# A minibinder on the strand edge of a type VI secretion protein

The binder covered an exposed β-strand edge, with the neighbouring hydrophobic surface and loop, on a type VI secretion protein from Enterobacteriaceae. Nothing was measured in a lab: structures and outcomes alike were computed.

The target, possibly one domain of the protein: MKIFRPLWEDGAALAPQQFQQQARWDEHIADTVAGMGISHPWGVVNAEFDTAALVLSRLNATRLVVRFQDGTMVDTDLADNLPPVCDLSVANGSEVVEVVVALPLLSASGGNLDNGQDSERPRRWKSERLVVQELAGHESGELAILRNAVTLRLSTQENTAYSVSMKVWQYWRL

The starting binder, 78 residues long: GFWVMLVFAAGLDDGDDNVAGVEVSEFIDDEDNPLAKKIRRLARKLRRMARSGDYTAKEARKVVRKIKKAVEKYAAEQ

Folding the sequences together gives this model.
């Protein structure tokens, strides 16, 4: 997907494309700088799980801070929600289970926001509206935000529509 | 029962070389079992590597393989 550097000239009309391209250019710079310093500038910064849930065959993340290969940050302490609990019982008969943290692929054609309409592909983002404080003054206002549609999926499921960042290898016997 | 959980970065081709953590259940009632001892030692080693960040991808993959093999052998004995 091509990323362009917007021209911010006096009198320019404001459109969502300008802000979107500026944000993607800034992400590209961050990704490029990270890649100059380390060979794998993606992976797990922090991952915490409720290990008591494992005896119930459930993988429950309580904190995820991960960077995907496309430079996307998922941070469940900040902008993102925790993924739904992953049911491990569907892997019946296996003592080894692999689960991935998955994020729907970003389409260059647009349509990356889940708006409740039926879709044959998973959507990258969900929207939420929040009241946020304007920081110089005392007023607050409503802001629409994006949350990454992060999920936990078995590695044996069909995952071609997803980017993956973390793998949890589990062996257990009850 | 017992469980072992390894957490690491996953590219489709590179999943075992960036370990972020390891958790092992309390199956230590088997304190005299050589495989259980080996698993505990390797888990401690991997935890130290993950905390310090002072390791190569090759080193991490080697320790991960040893843990996986030891866990599989231990399970086969049970």
């Amino acid at each position: 997907m091509k990323i362009f550097r917007p021209l911010w000239e006096d009198g320019a009309a404001l459109a969502p494309q300008q802000f979107q391209q500026q944000a993607r250019w800034d992400e590209h710079i961050a990704d490029t700088v990270a890649g100059m310093g380390i060979s794998h500038p993606w992976g797990v910064v922090n991952a915490e799980f409720d290990t008591a849930a494992l005896v119930l065959s459930r993988l429950n993340a309580t904190r995820l801070v991960v960077r995907f290969q496309d430079g996307t940050m998922v941070d469940t302490d900040l902008a993102d929600n925790l993924p739904p609990v992953c049911d491990l019982s569907v892997a019946n008969g296996s003592e080894v289970v692999e689960v991935v943290v998955a994020l729907p692929l970003l389409s260059a054609s647009g349509g990356n926001l889940d708006n409740g309409q039926d879709s044959e592909r998973p959507r990258r983002w969900k929207s939420e509206r929040l009241v946020v404080q304007e920081l110089a003054g005392h007023e607050s206002g409503e802001l629409a935000i994006l949350r990454n549609a992060v999920t936990l999926r078995l590695s044996t499921q069909e995952n071609t529509a997803y980017s993956v960042s973390m793998k949890v290898w589990q062996y257990w016997r009850l | 029962g017992f469980w072992v959980m390894l957490v690491f970065a996953a590219g489709l081709d590179d999943g075992d070389d960036n370990v972020a953590g390891v958790e092992v259940s309390e199956f230590i009632d088997d304190e005299d079992n050589p495989l259980a001892k080996k698993i505990r030692r390797l888990a401690r080693k991997l935890r130290r590597m993950a905390r310090s960040g002072d390791y190569t991808a090759k080193e991490a993959r080697k320790v991960v393989r040893k843990i996986k093999k030891a866990v599989e052998k231990y399970a086969a004995e049970q």

The binder's first strand ran antiparallel to target residues Ser165 to Arg173, and its third helix covered target Trp169 and Tyr171. Each round introduced mutations into the parent, meaning the best binder so far.

## The paired strand and the helix beside it

Round 1 made p.Leu6Arg + p.Val71Leu + p.Ala75Leu. Binder Leu6 had paired with target Trp169 and lain against its side chain, Val71 had touched target Trp169 and Tyr171, and Ala75 had met target Tyr171 and Arg173. The prediction was a large regression from the parent. No reliable pose emerged, though a charge within this hydrophobic cluster was a plausible cause.

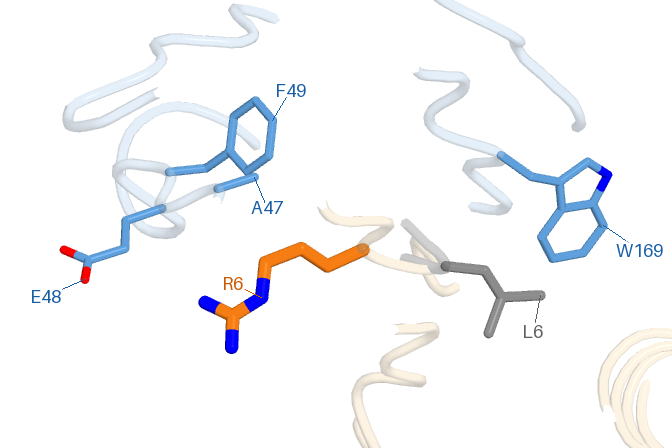
The p.Leu6Arg variant laid onto the parent's pose, with the old side chain gray, the new one orange, and target residues including Phe49 and Trp169 blue. Each close-up shows one of several predicted models, with close polar atoms joined by dashes; a bond that most other predictions lack is treated as absent in the text.

Round 2 tried p.Phe2Trp + p.Ala9Glu, where Phe2 had rested on target Tyr171 and Ala9 on target Trp42. For this binder, the pair greatly hindered predicted binding. The complex could not be placed with confidence, and either the larger ring or the new charge might have been responsible.

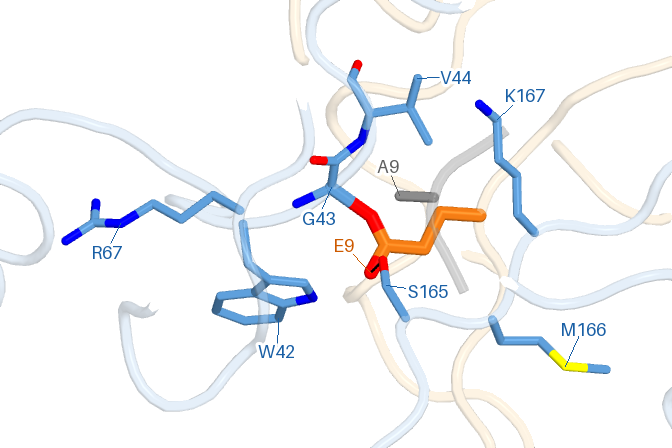
The p.Ala9Glu mutation with target Trp42, Val44 and Met166.

Round 3 combined p.Phe2Tyr + p.Asp17Gln + p.Ala75Tyr. Binder Phe2 and Ala75 had shared target Tyr171, while Asp17 had grazed target His40. The computed consequence was greatly weakened binding. There was no dependable pose to inspect, but two new tyrosines may have crowded the same target ring.

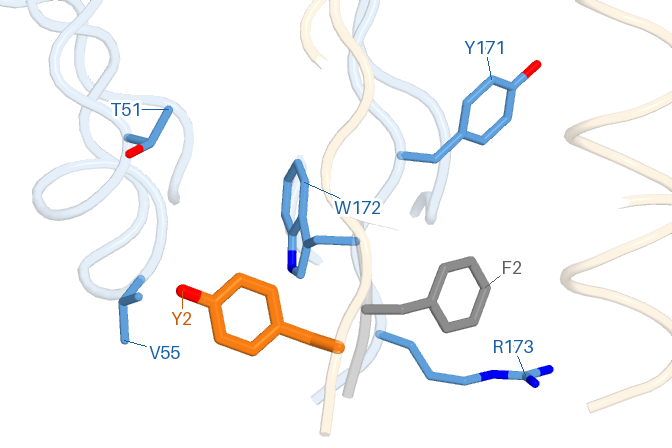
The p.Phe2Tyr mutation with target Tyr171, Trp172 and Arg173.

Round 4, p.Phe2Leu + p.Leu12Glu + p.Ala75Leu, changed the same two neighbours of target Tyr171, along with Leu12 in the first helix, which had touched target Val164. It yielded a binder predicted to be about equivalent to the parent, which was retained. Both new leucines lay against target Tyr171. Glu12 only brushed target Gln69 and position 75 lost its hydrogen bond to target Arg173, but a new salt bridge from Asp17 to target Lys167 may have compensated.

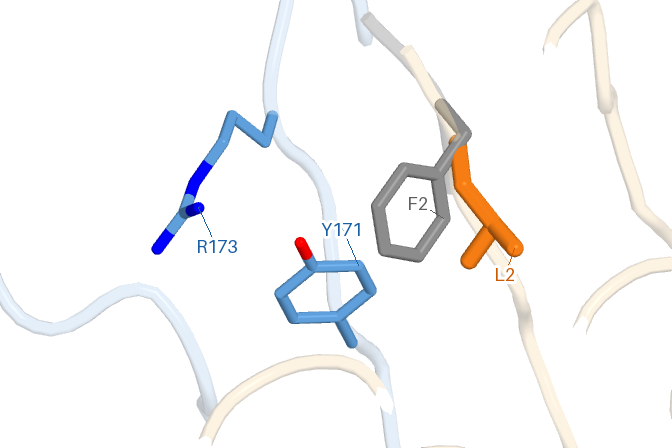
The p.Phe2Leu mutation with target Tyr171 and Arg173.

Round 5 made p.Leu6Pro + p.Ala75Leu, at the contacts with target Trp169 and Tyr171 respectively. The variant was predicted to engage the target far less strongly than the parent did, and its placement was uncertain. Leu75 had just been tolerated, so proline was the likelier culprit: it lacks the amide hydrogen used in strand pairing.

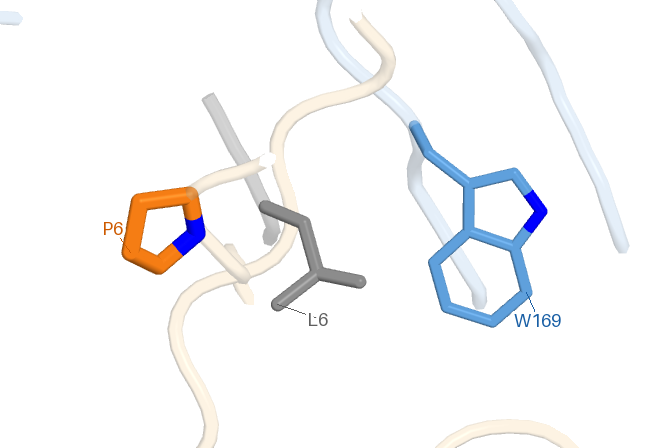
The p.Leu6Pro variant laid onto the parent's pose beside target Trp169.

Round 6 tested p.Trp3Met + p.Phe8Ile + p.Ala9Leu. Binder Trp3 had nestled against target Thr51, Leu54 and Trp172, Phe8 had paired with target Lys167, and Ala9 had touched target Trp42. The modelled interaction suffered. The pose shifted, with Leu9 taking over the pairing to target Lys167 and Ile8 facing target Phe49 and Met166. Met3 made little contact, and binder Phe2 and Val4 lost their backbone hydrogen bonds, suggesting that the strand had slipped out of register.

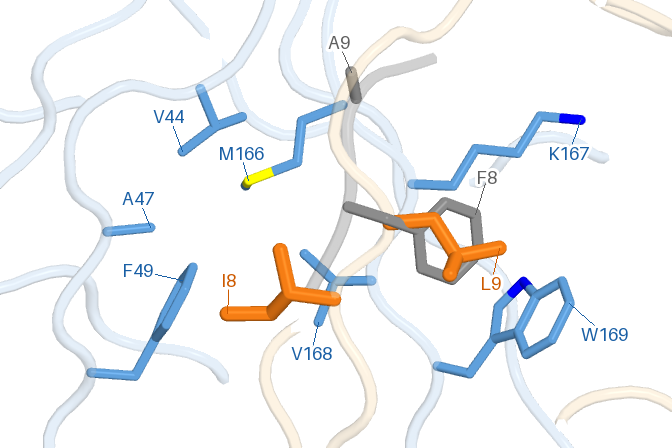
The p.Phe8Ile + p.Ala9Leu mutations with target Phe49, Met166, Lys167 and Trp169.

## The ends of the strand

Round 7 introduced p.Phe2Asp + p.Trp3Val + p.Val4Trp. Binder Phe2 and Val4 had paired with target Arg173 and Tyr171, flanking the Trp3 contact with target Leu54 and Trp172. In the prediction, this entry fell far behind the parent. No convincing complex formed, perhaps because two aromatic contacts disappeared together.

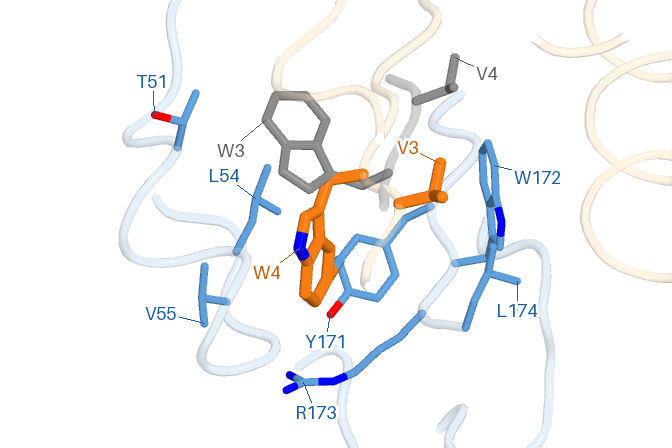
The p.Trp3Val + p.Val4Trp mutations with target Leu54, Tyr171 and Trp172.

Round 8 made p.Gly1Pro + p.Ala10Pro. Gly1 had skimmed target Arg173 and Leu174, while Ala10, in the first helix, had hydrogen-bonded to the backbone of target Ser165 and touched target Lys167. For this binder, the pair greatly helped predicted binding, and the variant became the parent. Pro1 settled against target Leu174, and Pro10 against target Val164, Ser165 and Met166. Added packing or a stiffer backbone may have outweighed the lost hydrogen bond, although neither proline was tested alone.

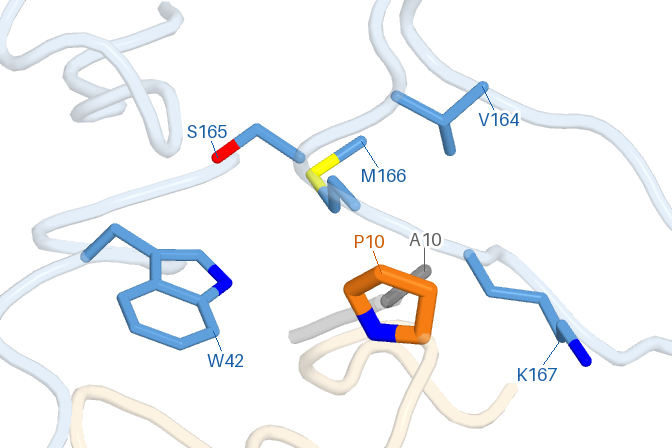
The p.Ala10Pro mutation with target Val164, Ser165 and Met166.

## Around target Trp169

Round 9 tried p.Leu6Thr + p.Phe8Gly + p.Ala75Glu. Leu6 and Phe8 had both contacted target Trp169, Phe8 had also met target Lys167, and Ala75 had sat on target Tyr171. The expected consequence was much weaker binding. The pose was unresolved, but all three mutations reduced hydrophobic character, and glycine may also have loosened the strand.

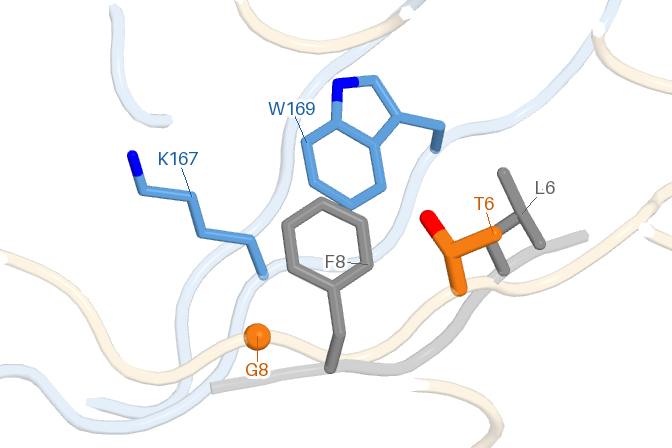
The p.Leu6Thr + p.Phe8Gly mutations with target Lys167 and Trp169.

Round 10 combined p.Asn18Ile + p.Glu23His + p.Lys68Met. In the binder's loop, Asn18 had touched target His40 and hydrogen-bonded to the backbone of target Trp42. Glu23 had brushed target Asn46 and Ala47, and Lys68 had lain on target Trp169. Together the mutations yielded a far looser predicted binder. Without a trustworthy pose, the loop change could not be weighed against the loss of a lysine beside an aromatic ring.

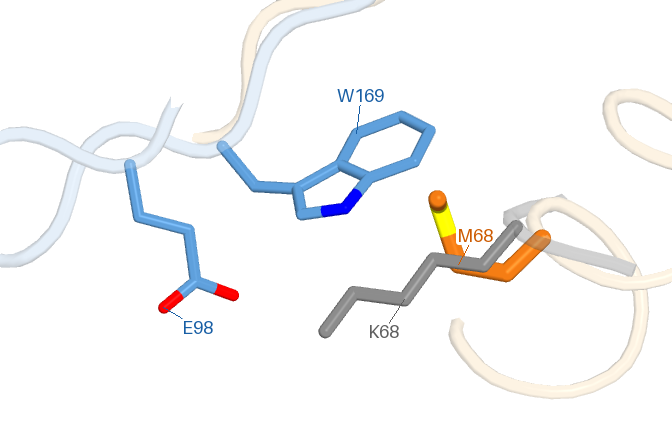
The p.Lys68Met variant laid onto the parent's pose with target Glu98 and Trp169.

Round 11 made p.Leu6Glu + p.Val7Met + p.Lys68Met. Leu6 and Lys68 had shared target Trp169, while Val7 had faced target Val44, Phe49, Met166 and Val168. As modelled, the variant engaged the target much less strongly than the parent did. Its contacts could not be assigned, though charge at position 6 and crowding at position 7 were both candidates.

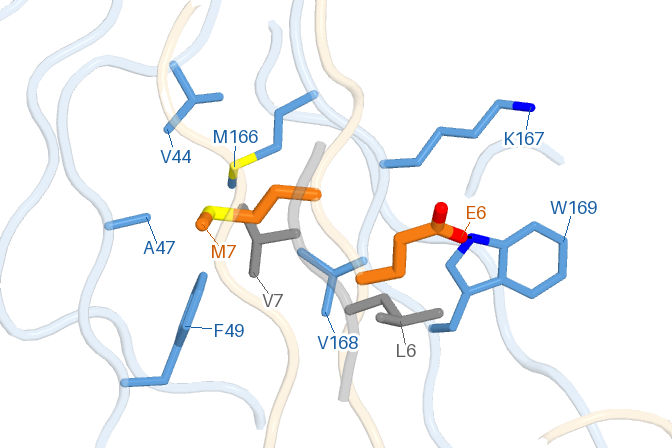
The p.Leu6Glu + p.Val7Met mutations with target Phe49, Met166, Val168 and Trp169.

## The loop at target Trp42 and the adjoining strands

Round 12 tested p.Phe8Tyr + p.Ala9Pro + p.Ala20Phe. Phe8 had contacted target Lys167 and Trp169, Ala9 had scarcely reached target Gly43, Val44 and Ser165, and Ala20 had paired with target Val44. The predicted interaction benefited, and all three mutations were carried forward. Tyr8 kept the pairing with target Lys167, and Pro9 met target Gly43 and Val44. Phe20 spread across target His40 and Trp42 through Val45, adding a backbone hydrogen bond to that tryptophan. Binder Asp17 and Val19 gained hydrogen bonds to target His40 as Asn18 withdrew. Fuller coverage of this loop probably helped, but no single mutation could be credited.

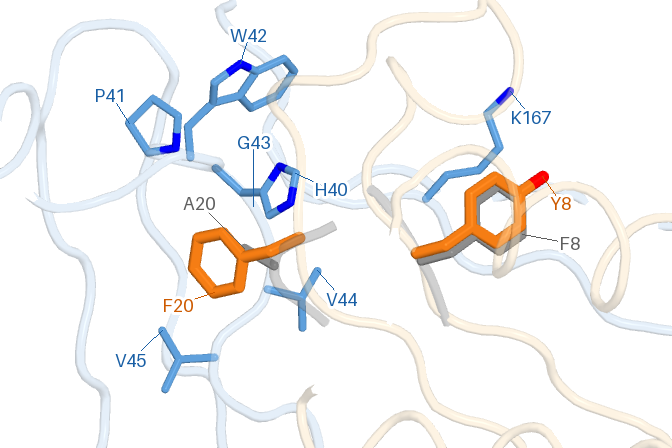
The p.Phe8Tyr + p.Ala20Phe mutations with target His40, Trp42, Val44 and Lys167.

Round 13 introduced p.Met5Lys + p.Pro10Ala + p.Asn18Asp. Met5 had touched target Phe49, Leu54 and Val168, Pro10 had covered target Val164 through Lys167, and Asn18 had grazed the target loop. The prediction showed essentially no change, so the parent stayed. Lys5 retained only target Val168, and several other contacts lapsed. Possibly offsetting this, Ala10 recovered its hydrogen bond to target Ser165 and Asp18 met target Pro41.

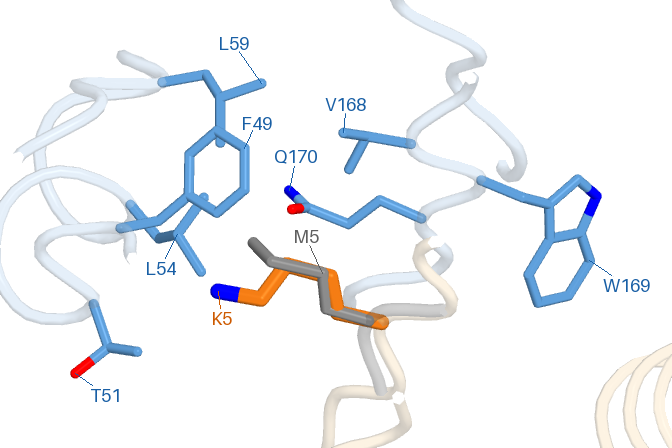
The p.Met5Lys mutation with target Phe49, Leu54 and Val168.

Round 14 made p.Pro1Gly + p.Pro10Ala, reverting the prolines that had lain on target Leu174 and on target Val164 through Lys167. For this binder, the reversion helped predicted binding, and it became the parent. Gly1 made little contact, but Ala10 regained the bond to target Ser165 while keeping most of the packing. Tyr8 gained a hydrogen bond to target Glu98, and Asp13 reached target Lys167. Because this exactly undid round 8, the prolines' value apparently depended on what occupied binder positions 8, 9 and 20.

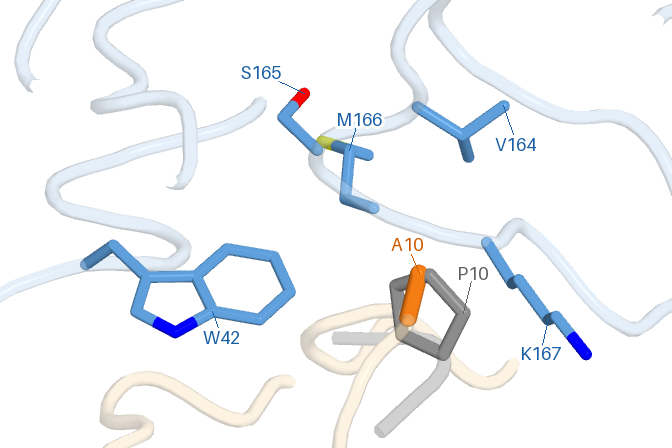
The p.Pro10Ala mutation with target Val164, Ser165, Met166 and Lys167.

## Aromatic contacts across the interface

Round 15 tried p.Phe2Leu + p.Asp16Leu + p.Lys68Trp. Phe2 had touched target Tyr171 and Arg173, Asp16 had hydrogen-bonded to target Trp42, and Lys68 had rested on target Trp169. The computed consequence was sharply weakened binding, with no credible pose. Leu2 had been tolerated in an earlier parent, so suspicion fell more on the other two mutations.

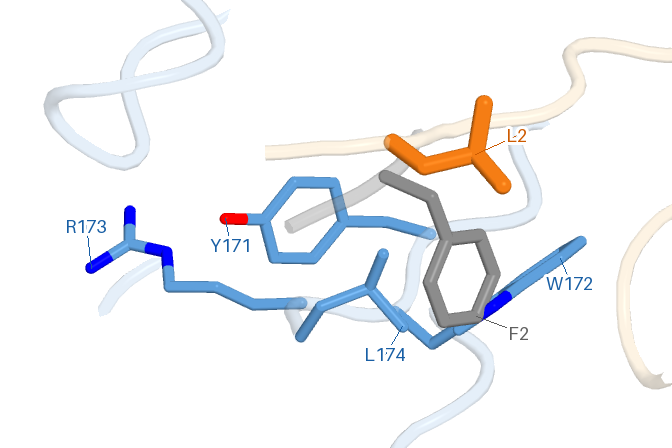
The p.Phe2Leu mutation with target Tyr171, Trp172 and Arg173.

Round 16 made p.Trp3Ile + p.Lys68Trp. Trp3 had bridged target Thr51, Leu54 and Trp172, and Lys68 had contacted target Trp169. The pair yielded a binder predicted to be far looser. Trp68 still met target Trp169, but Ile3 kept only target Trp172. Although binder Phe27 reached target Thr51, the shorter reach of isoleucine was a likely cost, and harm from Trp68 could not be excluded.

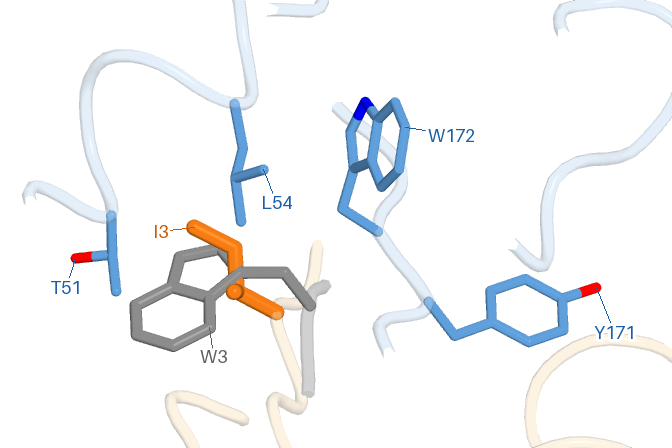
The p.Trp3Ile mutation with target Thr51, Leu54 and Trp172.

Round 17 tested p.Leu6Met + p.Phe20Tyr. Leu6 had paired with target Trp169, while Phe20 had touched target His40 and paired with target Trp42 and Val44. The variant was predicted to engage the target about as strongly as the parent, which was kept. Those contacts all survived, and Pro9 added target Gly43. Both replacements probably preserved the relevant side-chain character.

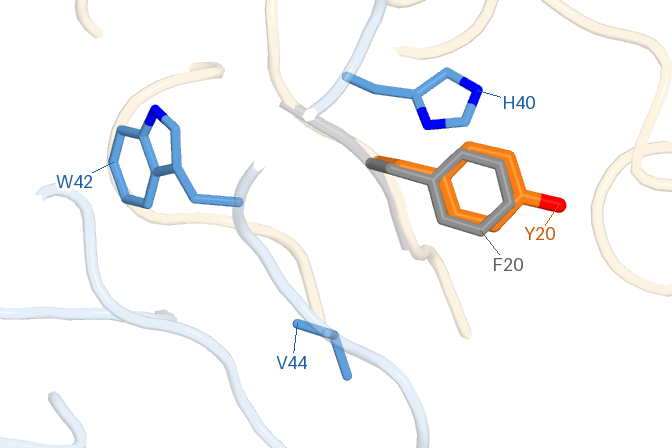
The p.Phe20Tyr mutation with target His40, Trp42 and Val44.

## The whole interface

The best design came from round 14. It differed from the start by p.Phe8Tyr + p.Ala9Pro + p.Ala20Phe and was predicted to bind far better, with a confidently modelled interface.

Its sequence: GFWVMLVYPAGLDDGDDNVFGVEVSEFIDDEDNPLAKKIRRLARKLRRMARSGDYTAKEARKVVRKIKKAVEKYAAEQ

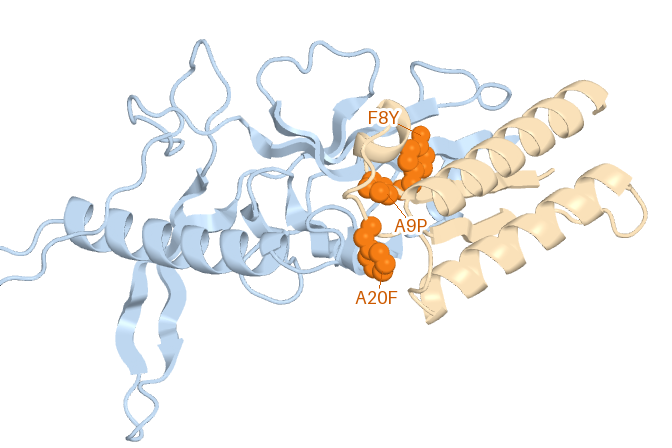
The final complex, with the target pale blue, the binder pale orange, and side chains that differ from the start as orange spheres.

The predictions favored a strand whose positions 2, 4, 6 and 8, followed by position 10, paired with the target backbone from Arg173 to Ser165. On one face they favored a large aromatic at position 3, reaching target Leu54 and Trp172, and hydrophobic Met5 and Val7 over target Val168, although Lys5 was tolerated in one combination. On the other they accepted phenylalanine or leucine at 2 and leucine or methionine at 6, with binder Lys68, Val71 and Ala75 covering target Trp169 and Tyr171. Toward the target loop, they favored Tyr8 and Pro9 together with an aromatic residue at 20, and in that setting Gly1 and Ala10 over the two prolines.

They disfavored variants with a charged or polar residue or proline at 6, a smaller side chain at 3, or a replacement for Lys68. Each of these came with other mutations, so the cautions remain inferences.